A minibinder for the UPF0215 protein BRC28_02280

The starting design is a 67-residue minibinder that lays two short strands along an exposed strand of its target and rests two helices against the helix near the target's C-terminus. The target is UPF0215 protein BRC28_02280 from unclassified Candidatus Nanohaloarchaea, or possibly one domain of it.

Target sequence: MKEGLRFLGIDDGPREAEKLIGVSYRGTEFMEQAGIIDQKPDTGDATEDIIELYHMFEQDIAAVFLDGISFNGFNIADIEKISEELNKPVIAVTSNQPDKDAVRKGLESADLDPSIVSELPDTHSFGDVFIQFAGCSKEKAKRFTEKATLQGNIPETVRAADLIGNAFRKKD

Starting binder: NEKDESLLSQGKVSVPVFFEFKPEEEVEVLKEVVTKFLDALIEKAESEEVREELREFKEETLEEIES

Modelled complex:
């Protein structure tokens, strides 16, 4: 039997947990690996942390899904750079339209360099979600997003990463 | 040395899962993943005080997931 495509999904946990979570799936039904690393909030940059997390996974990943481009506050993912370093498609998915001006203001308010904002890819609508992508065509990004999504609008890998991250929330 | 800080953080853990993730089994898979992560962190902890804190966190978290 031919094995399905593998996807990696990445999300942060609640800010106080200071974690970045990755989950790999075969298609939408079989979780193969999960990984966690520390990520300090508001450093301005999520790029190297995402690359580090990717390299903890043993599967041949067809595409990397991100829950947006901001992680643990204002750590911004340079998805073009991530895709170039990994030689893989990188697709950031959100249910709200991204707001580059808000990200810029957030970085400035945190006394961080906002120059990354001008490097972020354009946003594309796809059903009820918005995607930014690098390392593949728009058509392939939409196909991969569709293949990675079981129900609802978010890839299963990202949904699982979110569930795992929320388990690390502060108790009491 | 601050670069050695990542060796002390204990937050870099990767675990194989190998579960079919069905919606009706979501709670059990989540508990298994959380257990594996926290057990790995407990094993890597450098003091008994940290290990005990992680064990308490583990119990509370698993109970929370079950509810």
């Amino acid at each position: 039997m031919k094995e399905g495509l593998r996807f990696l999904g990445i999300d942060d946990g609640p800010r106080e947990a200071e974690k970045l979570i990755g989950v790999s799936y075969r298609g939408t039904e079989f979780m193969e690996q999960a990984g966690i690393i520390d990520q300090k909030p508001d450093t301005g940059d999520a790029t190297e942390d995402i690359i580090e997390l990717y390299h903890m996974f043993e599967q041949d990943i067809a595409a990397v899904f991100l829950d947006g481009i901001s992680f643990n506050g204002f750590n911004i993912a340079d998805i073009e750079k991530i895709s170039e370093e990994l030689n893989k498609p990188v697709i950031a998915v959100t249910s709200n339209q991204p707001d580059k001006d808000a990200v810029r203001k957030g970085l400035e308010s945190a006394d961080l360099d906002p120059s990354i904002v001008s490097e972020l890819p354009d946003t594309h609508s796809f059903g009820d979600v918005f995607i930014q992508f690098a390392g593949c065509s728009k058509e392939k990004a939409k196909r991969f997003t569709e293949k990675a999504t079981l129900q609802g609008n978010i890839p299963e890998t990202v949904r699982a990463a979110d569930l795992i991250g929320n388990a690390f929330r502060k108790k009491d | 040395n601050e670069k050695d800080e990542s060796l002390l953080s204990q937050g870099k853990v990767s675990v194989p899962v190998f579960f079919e993730f069905k919606p009706e089994e979501e709670v059990e898979v989540l508990k298994e993943v959380v257990t594996k992560f926290l057990d790995a962190l407990i094993e890597k902890a450098e003091s008994e005080e940290v290990r005990e804190e992680l064990r308490e966190f583990k119990e509370e978290t698993l109970e929370e997931i079950e509810s």

The binder's strands and adjoining loops make backbone hydrogen bonds along target residues 29 to 36. Its helices cover the target's hydrophobic Leu163, Ile164 and Phe168, with salt bridges on either side. Every structure and binding effect here is a computer prediction, not a measurement. Each mutant is built on the running best, initially the starting design.

We begin with glutamate 20 to arginine and phenylalanine 57 to leucine. Binder Glu20 lies against target Phe30, and Phe57 against target Phe168 and Lys171. Compared with the running best, the pair produces far looser predicted binding. No reliable pose emerges, so neither the charge reversal nor the lost ring can be singled out.

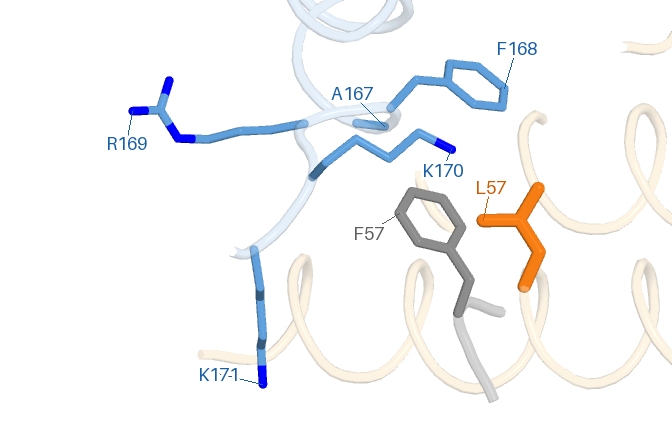
Phenylalanine 57 to leucine near target Phe168 and Lys171, with the old side chain gray, the new one orange and target residues blue. These views use one predicted model apiece and draw its polar contacts as dashes; only those that persist from model to model count as bonds in the text.

Next is valine 13 to tyrosine, where the binder's first strand pairs with the backbone of target Ile36. The predicted effect on binding is strongly unfavorable. The model cannot place this mutant confidently, perhaps because a large ring disturbs the strand pairing.

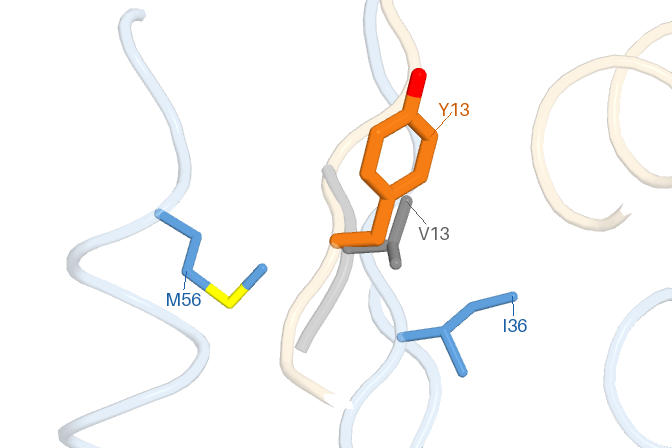
Valine 13 to tyrosine beside target Ile36 and Met56.

Another mutant combines valine 13 to leucine with lysine 12 to asparagine. Binder Lys12 touches target Ile37 and forms a salt bridge with Glu52. Against the running best, the prediction is roughly a tie, and neither is kept. Leu13 retains the backbone bond, while Asn12 still touches Ile37 and hydrogen bonds to Glu52, apparently an adequate replacement.

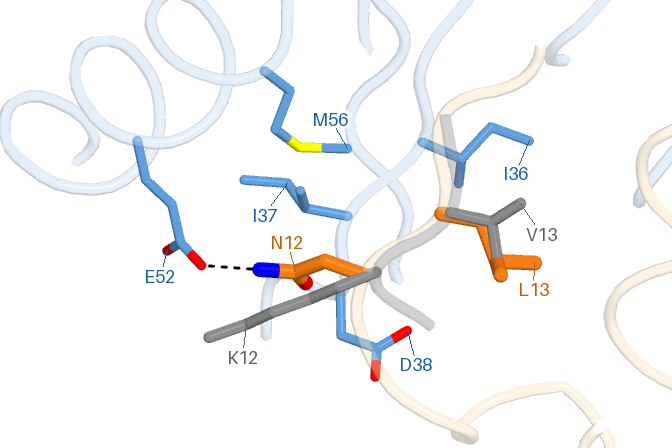
Lysine 12 to asparagine and valine 13 to leucine near target Ile36, Ile37 and Glu52.

The binder is then altered by valine 15 to asparagine, at a residue whose backbone pairs with target Ala34. Its predicted grip loosens greatly, leaving no dependable pose. Asparagine is polar and a poorer strand former than valine, and either could matter.

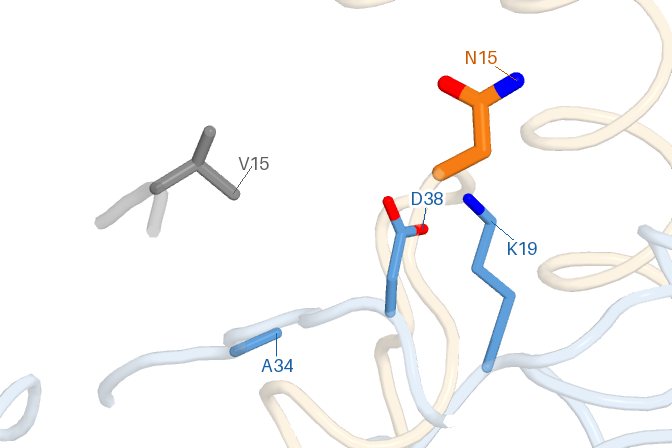
Valine 15 to asparagine, overlaid on the earlier pose near target Ala34.

Now take glutamate 20 to proline with phenylalanine 21 to threonine. Binder Glu20 touches target Phe30, while Phe21 contacts target Tyr25 and Met31 and pairs with the Glu29 backbone. All told, this variant is predicted to bind more strongly, and it becomes the running best. Pro20 stays against Phe30. Thr21 keeps the pairing and trades the ring's contacts for hydrogen bonds to the backbone of target Thr28 and Glu29. Those bonds or proline's rigidity may steady the strand's end.

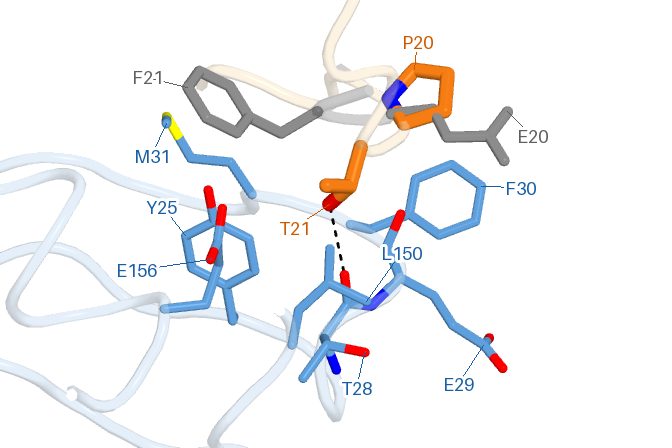
Glutamate 20 to proline and phenylalanine 21 to threonine near target Thr28, Glu29 and Phe30.

Binder Phe18 pairs with the backbone of target Met31, and binder Glu26 touches target Leu163 and forms a salt bridge with Arg159. With phenylalanine 18 to histidine and glutamate 26 to glutamine, engagement will likely be severely impaired. His18 has no lasting contact, Gln26 only grazes target Glu156 and Arg159, and Thr21's new bonds disappear. Losing the salt bridge is a plausible cause, though the histidine may contribute.

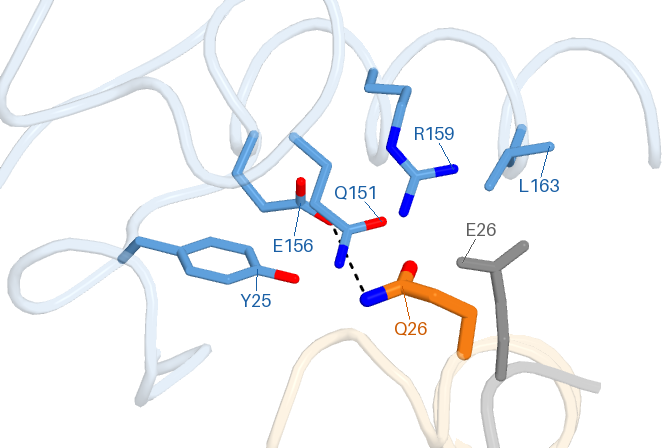
Glutamate 26 to glutamine near target Glu156, Arg159 and Leu163.

Valine 17 to leucine comes with phenylalanine 37 to tryptophan. Binder Val17 sits against target Met31 and Gln33 and pairs with Glu32, while Phe37 nestles among target Ala34, Gly35, Ile36, Ile164 and Phe168. Together they produce much looser predicted binding, with no trustworthy pose. Both add bulk, and either could crowd the interface.

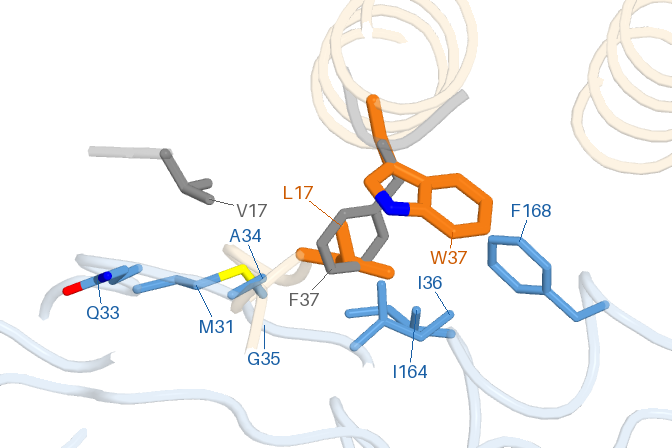
Valine 17 to leucine and phenylalanine 37 to tryptophan, overlaid on the earlier pose near target Met31, Ile164 and Phe168.

Next come serine 9 to lysine and phenylalanine 19 to leucine. Binder Ser9 brushes target Asp38, and Phe19 pairs with the Met31 backbone. The predicted effect is favorable, and both are kept. Lys9 only skims target Glu18, Lys19 and Asp38, and Leu19 retains the pairing. Binder Ser14 gains a bond to the target's Met56 backbone, while Thr21 gains contact with Met31 and loses its Thr28 bond. The strands may seat better, through either substitution.

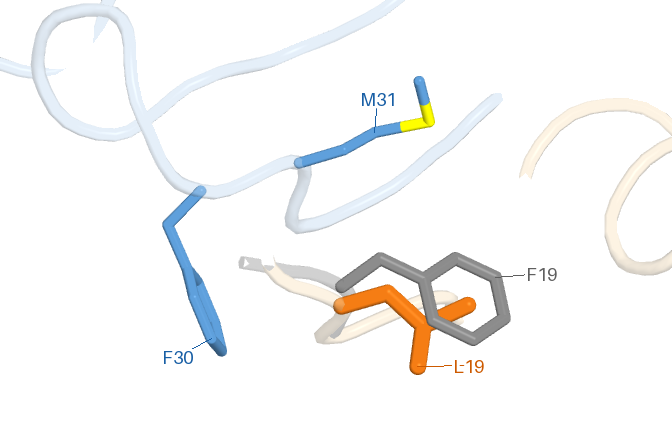
Phenylalanine 19 to leucine beside target Phe30 and Met31.

Valine 17 to lysine, beside target Met31 and Gln33, is paired with threonine 61 to glutamate, where the binder's last helix touches target Ala167 and Lys171. The predicted advantage goes to the running best by a wide margin. No convincing pose is found, and either long, charged side chain might fit poorly.

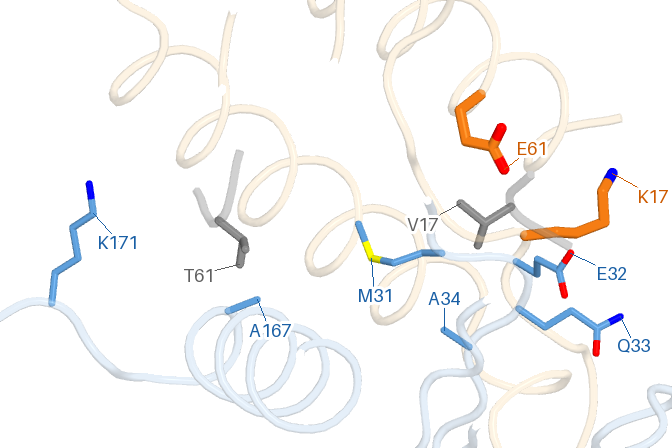
Valine 17 to lysine and threonine 61 to glutamate near target Met31, Gln33, Ala167 and Lys171.

The binder is now altered by asparagine 1 to serine and lysine 9 to glutamine. Asn1 has no regular partner, and Lys9 has only its glancing contacts. The modelled grip tightens, giving a new running best. Ser1 remains free, Gln9 hydrogen bonds to target Glu18, and binder Val15 now rests on target Ala34. These contacts may help, although neither substitution is tested alone.

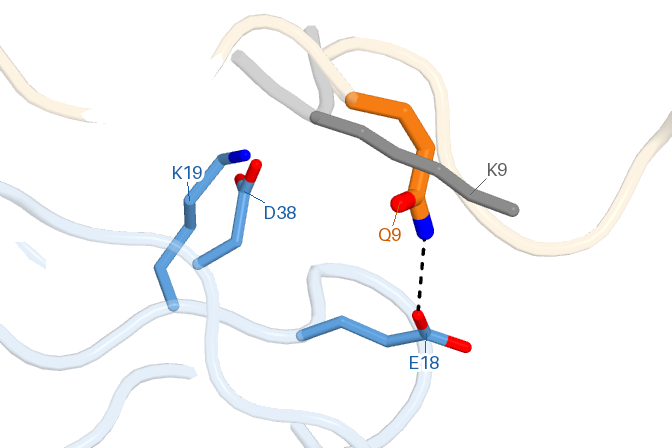
Lysine 9 to glutamine near target Glu18, Lys19 and Asp38.

Consider glycine 11 to valine with valine 17 to proline. Binder Gly11 bonds through its backbone to target Asp38, and Val17 pairs with target Glu32. Overall, this variant is predicted to bind far more weakly, and its placement is uncertain. Proline lacks the backbone NH used in strand pairing, and valine restricts a loop more than glycine does, so both are suspects.

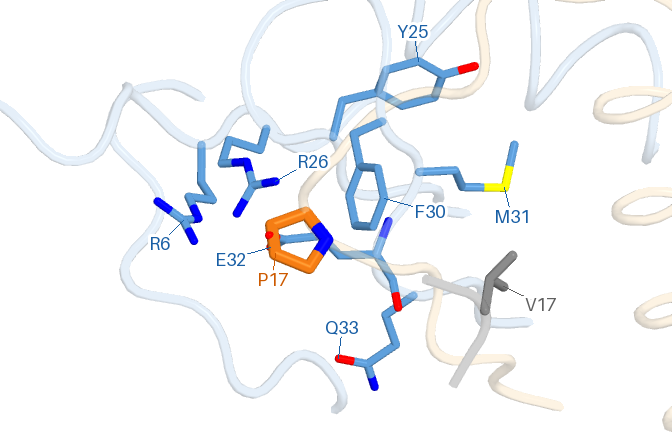
Valine 17 to proline, overlaid on the earlier pose near target Met31, Glu32 and Gln33.

Binder Glu60 touches target Lys171, and Glu64 forms salt bridges with target Arg169 and Lys171. If the binder takes on glutamate 60 to glutamine and glutamate 64 to proline, engagement will likely suffer badly. Neither new residue holds a contact, and binder Leu30, Leu38 and Phe57 lose contacts with the target's helix. The lost charges, proline's disruption of the binder helix, or both could explain it.

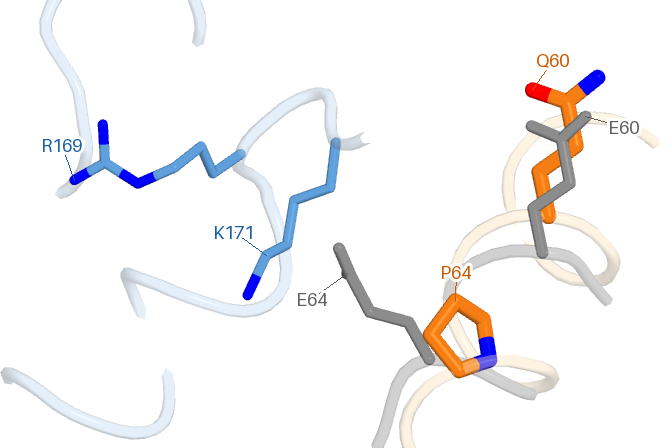
Glutamate 60 to glutamine and glutamate 64 to proline near target Arg169 and Lys171.

Valine 17 to leucine returns by itself, again beside target Met31 and Gln33. It produces far looser predicted binding than the running best. Leu17 keeps the backbone bond and also reaches target Ala34, but binder Phe18 loses its packing with target Glu32, and Leu38 with Phe168. The site seems particular about shape. This substitution could account for the earlier double mutant's result, leaving tryptophan 37 unjudged.

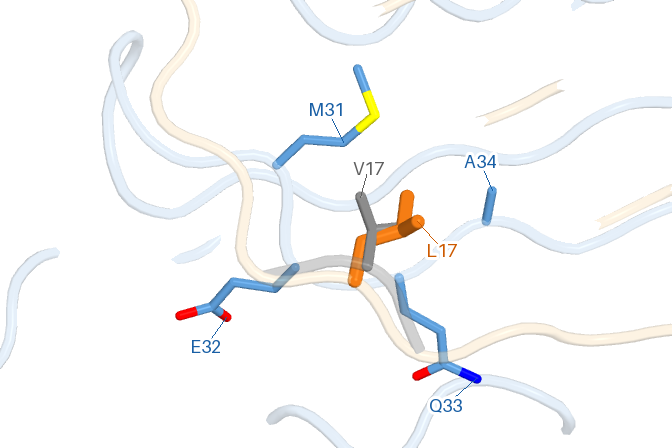
Valine 17 to leucine beside target Met31, Gln33 and Ala34.

Leucine 41 to tyrosine changes a binder helix position with no persistent target contact. The predicted effect is favorable, and it is carried forward. Tyr41 lies against target Lys19 and hydrogen bonds to it. Binder Val13 and Val17 gain packing with target Ile36 and Glu32, though Gln10 loses a backbone bond to target Asp38. Tyrosine probably suits lysine by offering a ring for its carbon chain and a hydroxyl for polar bonding.

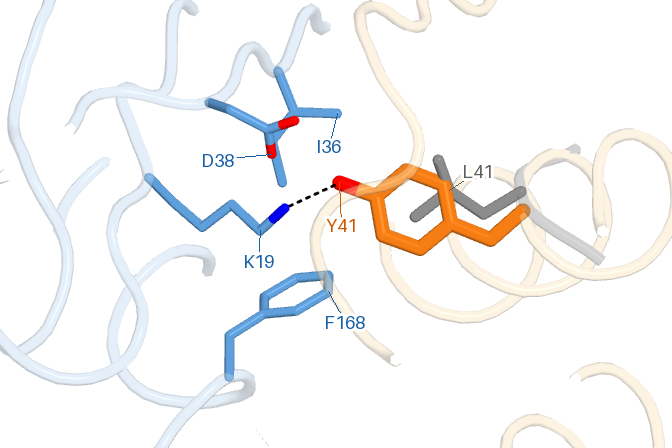
Leucine 41 to tyrosine near target Lys19, Ile36 and Asp38.

Next are phenylalanine 18 to asparagine and leucine 38 to phenylalanine. Binder Phe18 now touches target Phe30 and Glu32 and pairs with Met31 and Glu32, while Leu38 touches target Phe168. The predicted advantage lies with the running best. Asn18 keeps the backbone bonds and Phe30 contact, and Phe38 still meets Phe168, but Tyr41 loses its hydrogen bond and the packing just gained disappears. The larger residue at 38 may nudge the helix.

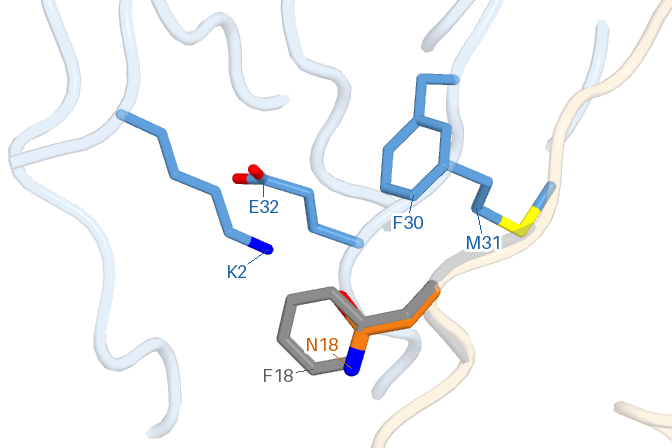
Phenylalanine 18 to asparagine near target Phe30, Met31 and Glu32.

The binder is altered by aspartate 4 to tyrosine, at a first-helix position with no stable target contact. Its predicted grip stays about the same, and the substitution is not kept. Tyr4 touches target Glu16, Ala17, Arg169 and Lys170 and bonds to the backbone of Phe168 and Lys170. The contacts don't explain the lack of gain.

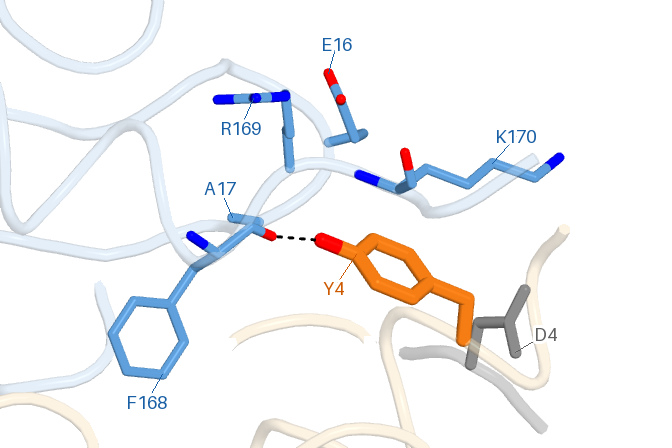
Aspartate 4 to tyrosine near target Glu16, Ala17, Arg169 and Lys170.

Aspartate 4 to tyrosine is then combined with proline 23 to lysine, neither original residue having a steady target partner. This variant is predicted to bind much more weakly, with no credible pose. Since Tyr4 alone is neutral, the trouble probably involves position 23, where proline may set the start of the binder's second helix.

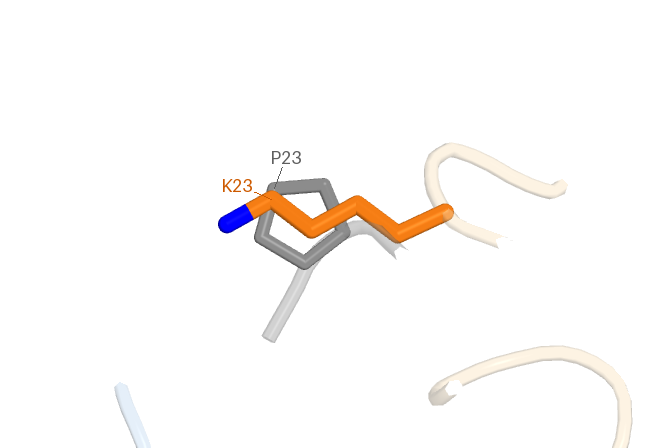
Proline 23 to lysine, overlaid on the earlier pose, with no target residue close enough to draw.

Binder Gln9 bonds to target Glu18 and touches Asp38, and binder Phe18 lies against target Phe30 and Glu32. With glutamine 9 to lysine and phenylalanine 18 to asparagine, engagement will likely be preserved, and the running best stays. Lys9 forms a salt bridge with Glu18, and Asn18 again keeps its backbone bonds. The ring at 18 looks dispensable here, which casts suspicion on Phe38 earlier, unless Lys9 is offsetting a loss.

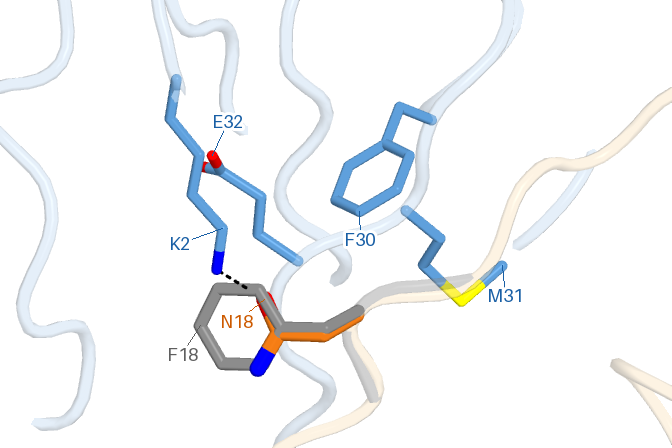
Phenylalanine 18 to asparagine beside target Phe30 and Glu32.

Glutamate 5 to glutamine is paired with valine 17 to threonine. Binder Glu5 sits near the like-charged target Glu18, and Val17 touches target Met31, Glu32 and Gln33. Compared with the running best, they produce looser predicted binding. Gln5 makes no steady contact. Thr17 hydrogen bonds to the backbone of those three target residues, but binder Ser14 and Phe18 each lose a hydrogen bond and Val15 loses its packing. Threonine may match valine's shape yet pull the strand out of place, though its effect is not isolated.

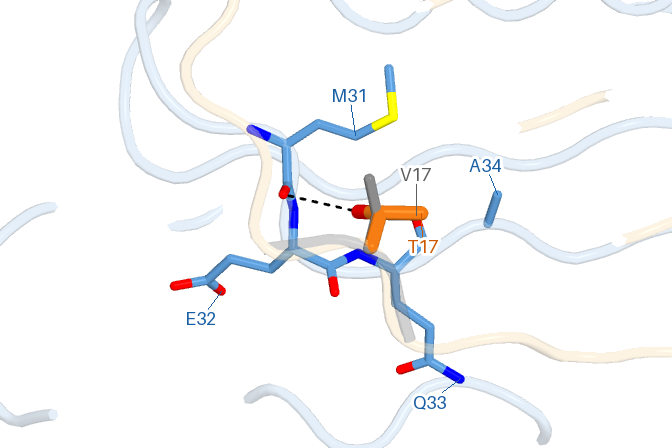
Valine 17 to threonine beside target Met31, Glu32 and Gln33.

The best design overall is the Tyr41 mutant, which also carries Ser1, Gln9, Leu19, Pro20 and Thr21. It is predicted to bind far better than the start, with a confidently modelled interface.

Final binder: SEKDESLLQQGKVSVPVFLPTKPEEEVEVLKEVVTKFLDAYIEKAESEEVREELREFKEETLEEIES

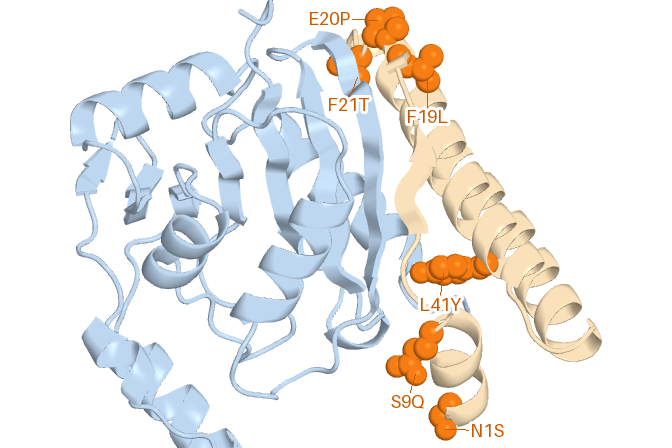
The final complex, with the target pale blue, the binder pale orange and side chains that differ from the start as orange spheres.

The predictions favor a binder that pairs closely with target residues 29 to 36. That means compact hydrophobic residues at binder positions 13, 15 and 17, especially valine at 17, where every mutant with a replacement fares worse. Leu19, Pro20 and Thr21 suit the far end of this pairing, while position 18 seems to need its backbone bonds more than its ring.

The best modelled design covers the target's Leu163, Ile164 and Phe168 with hydrophobic binder Leu30, Val33, Phe37, Leu38 and Phe57. Binder glutamates at 26, 60 and 64 meet target Arg159, Arg169 and Lys171, although their evidence comes from double substitutions. At the rim, the predictions favor tyrosine at 41 against target Lys19, and polar side chains at 9 and 12 for target Glu18 and Glu52. They argue against tyrosine at 13, asparagine at 15 and leucine at 17 and, less certainly, against replacing Pro23, enlarging Leu38 or putting proline in the last helix.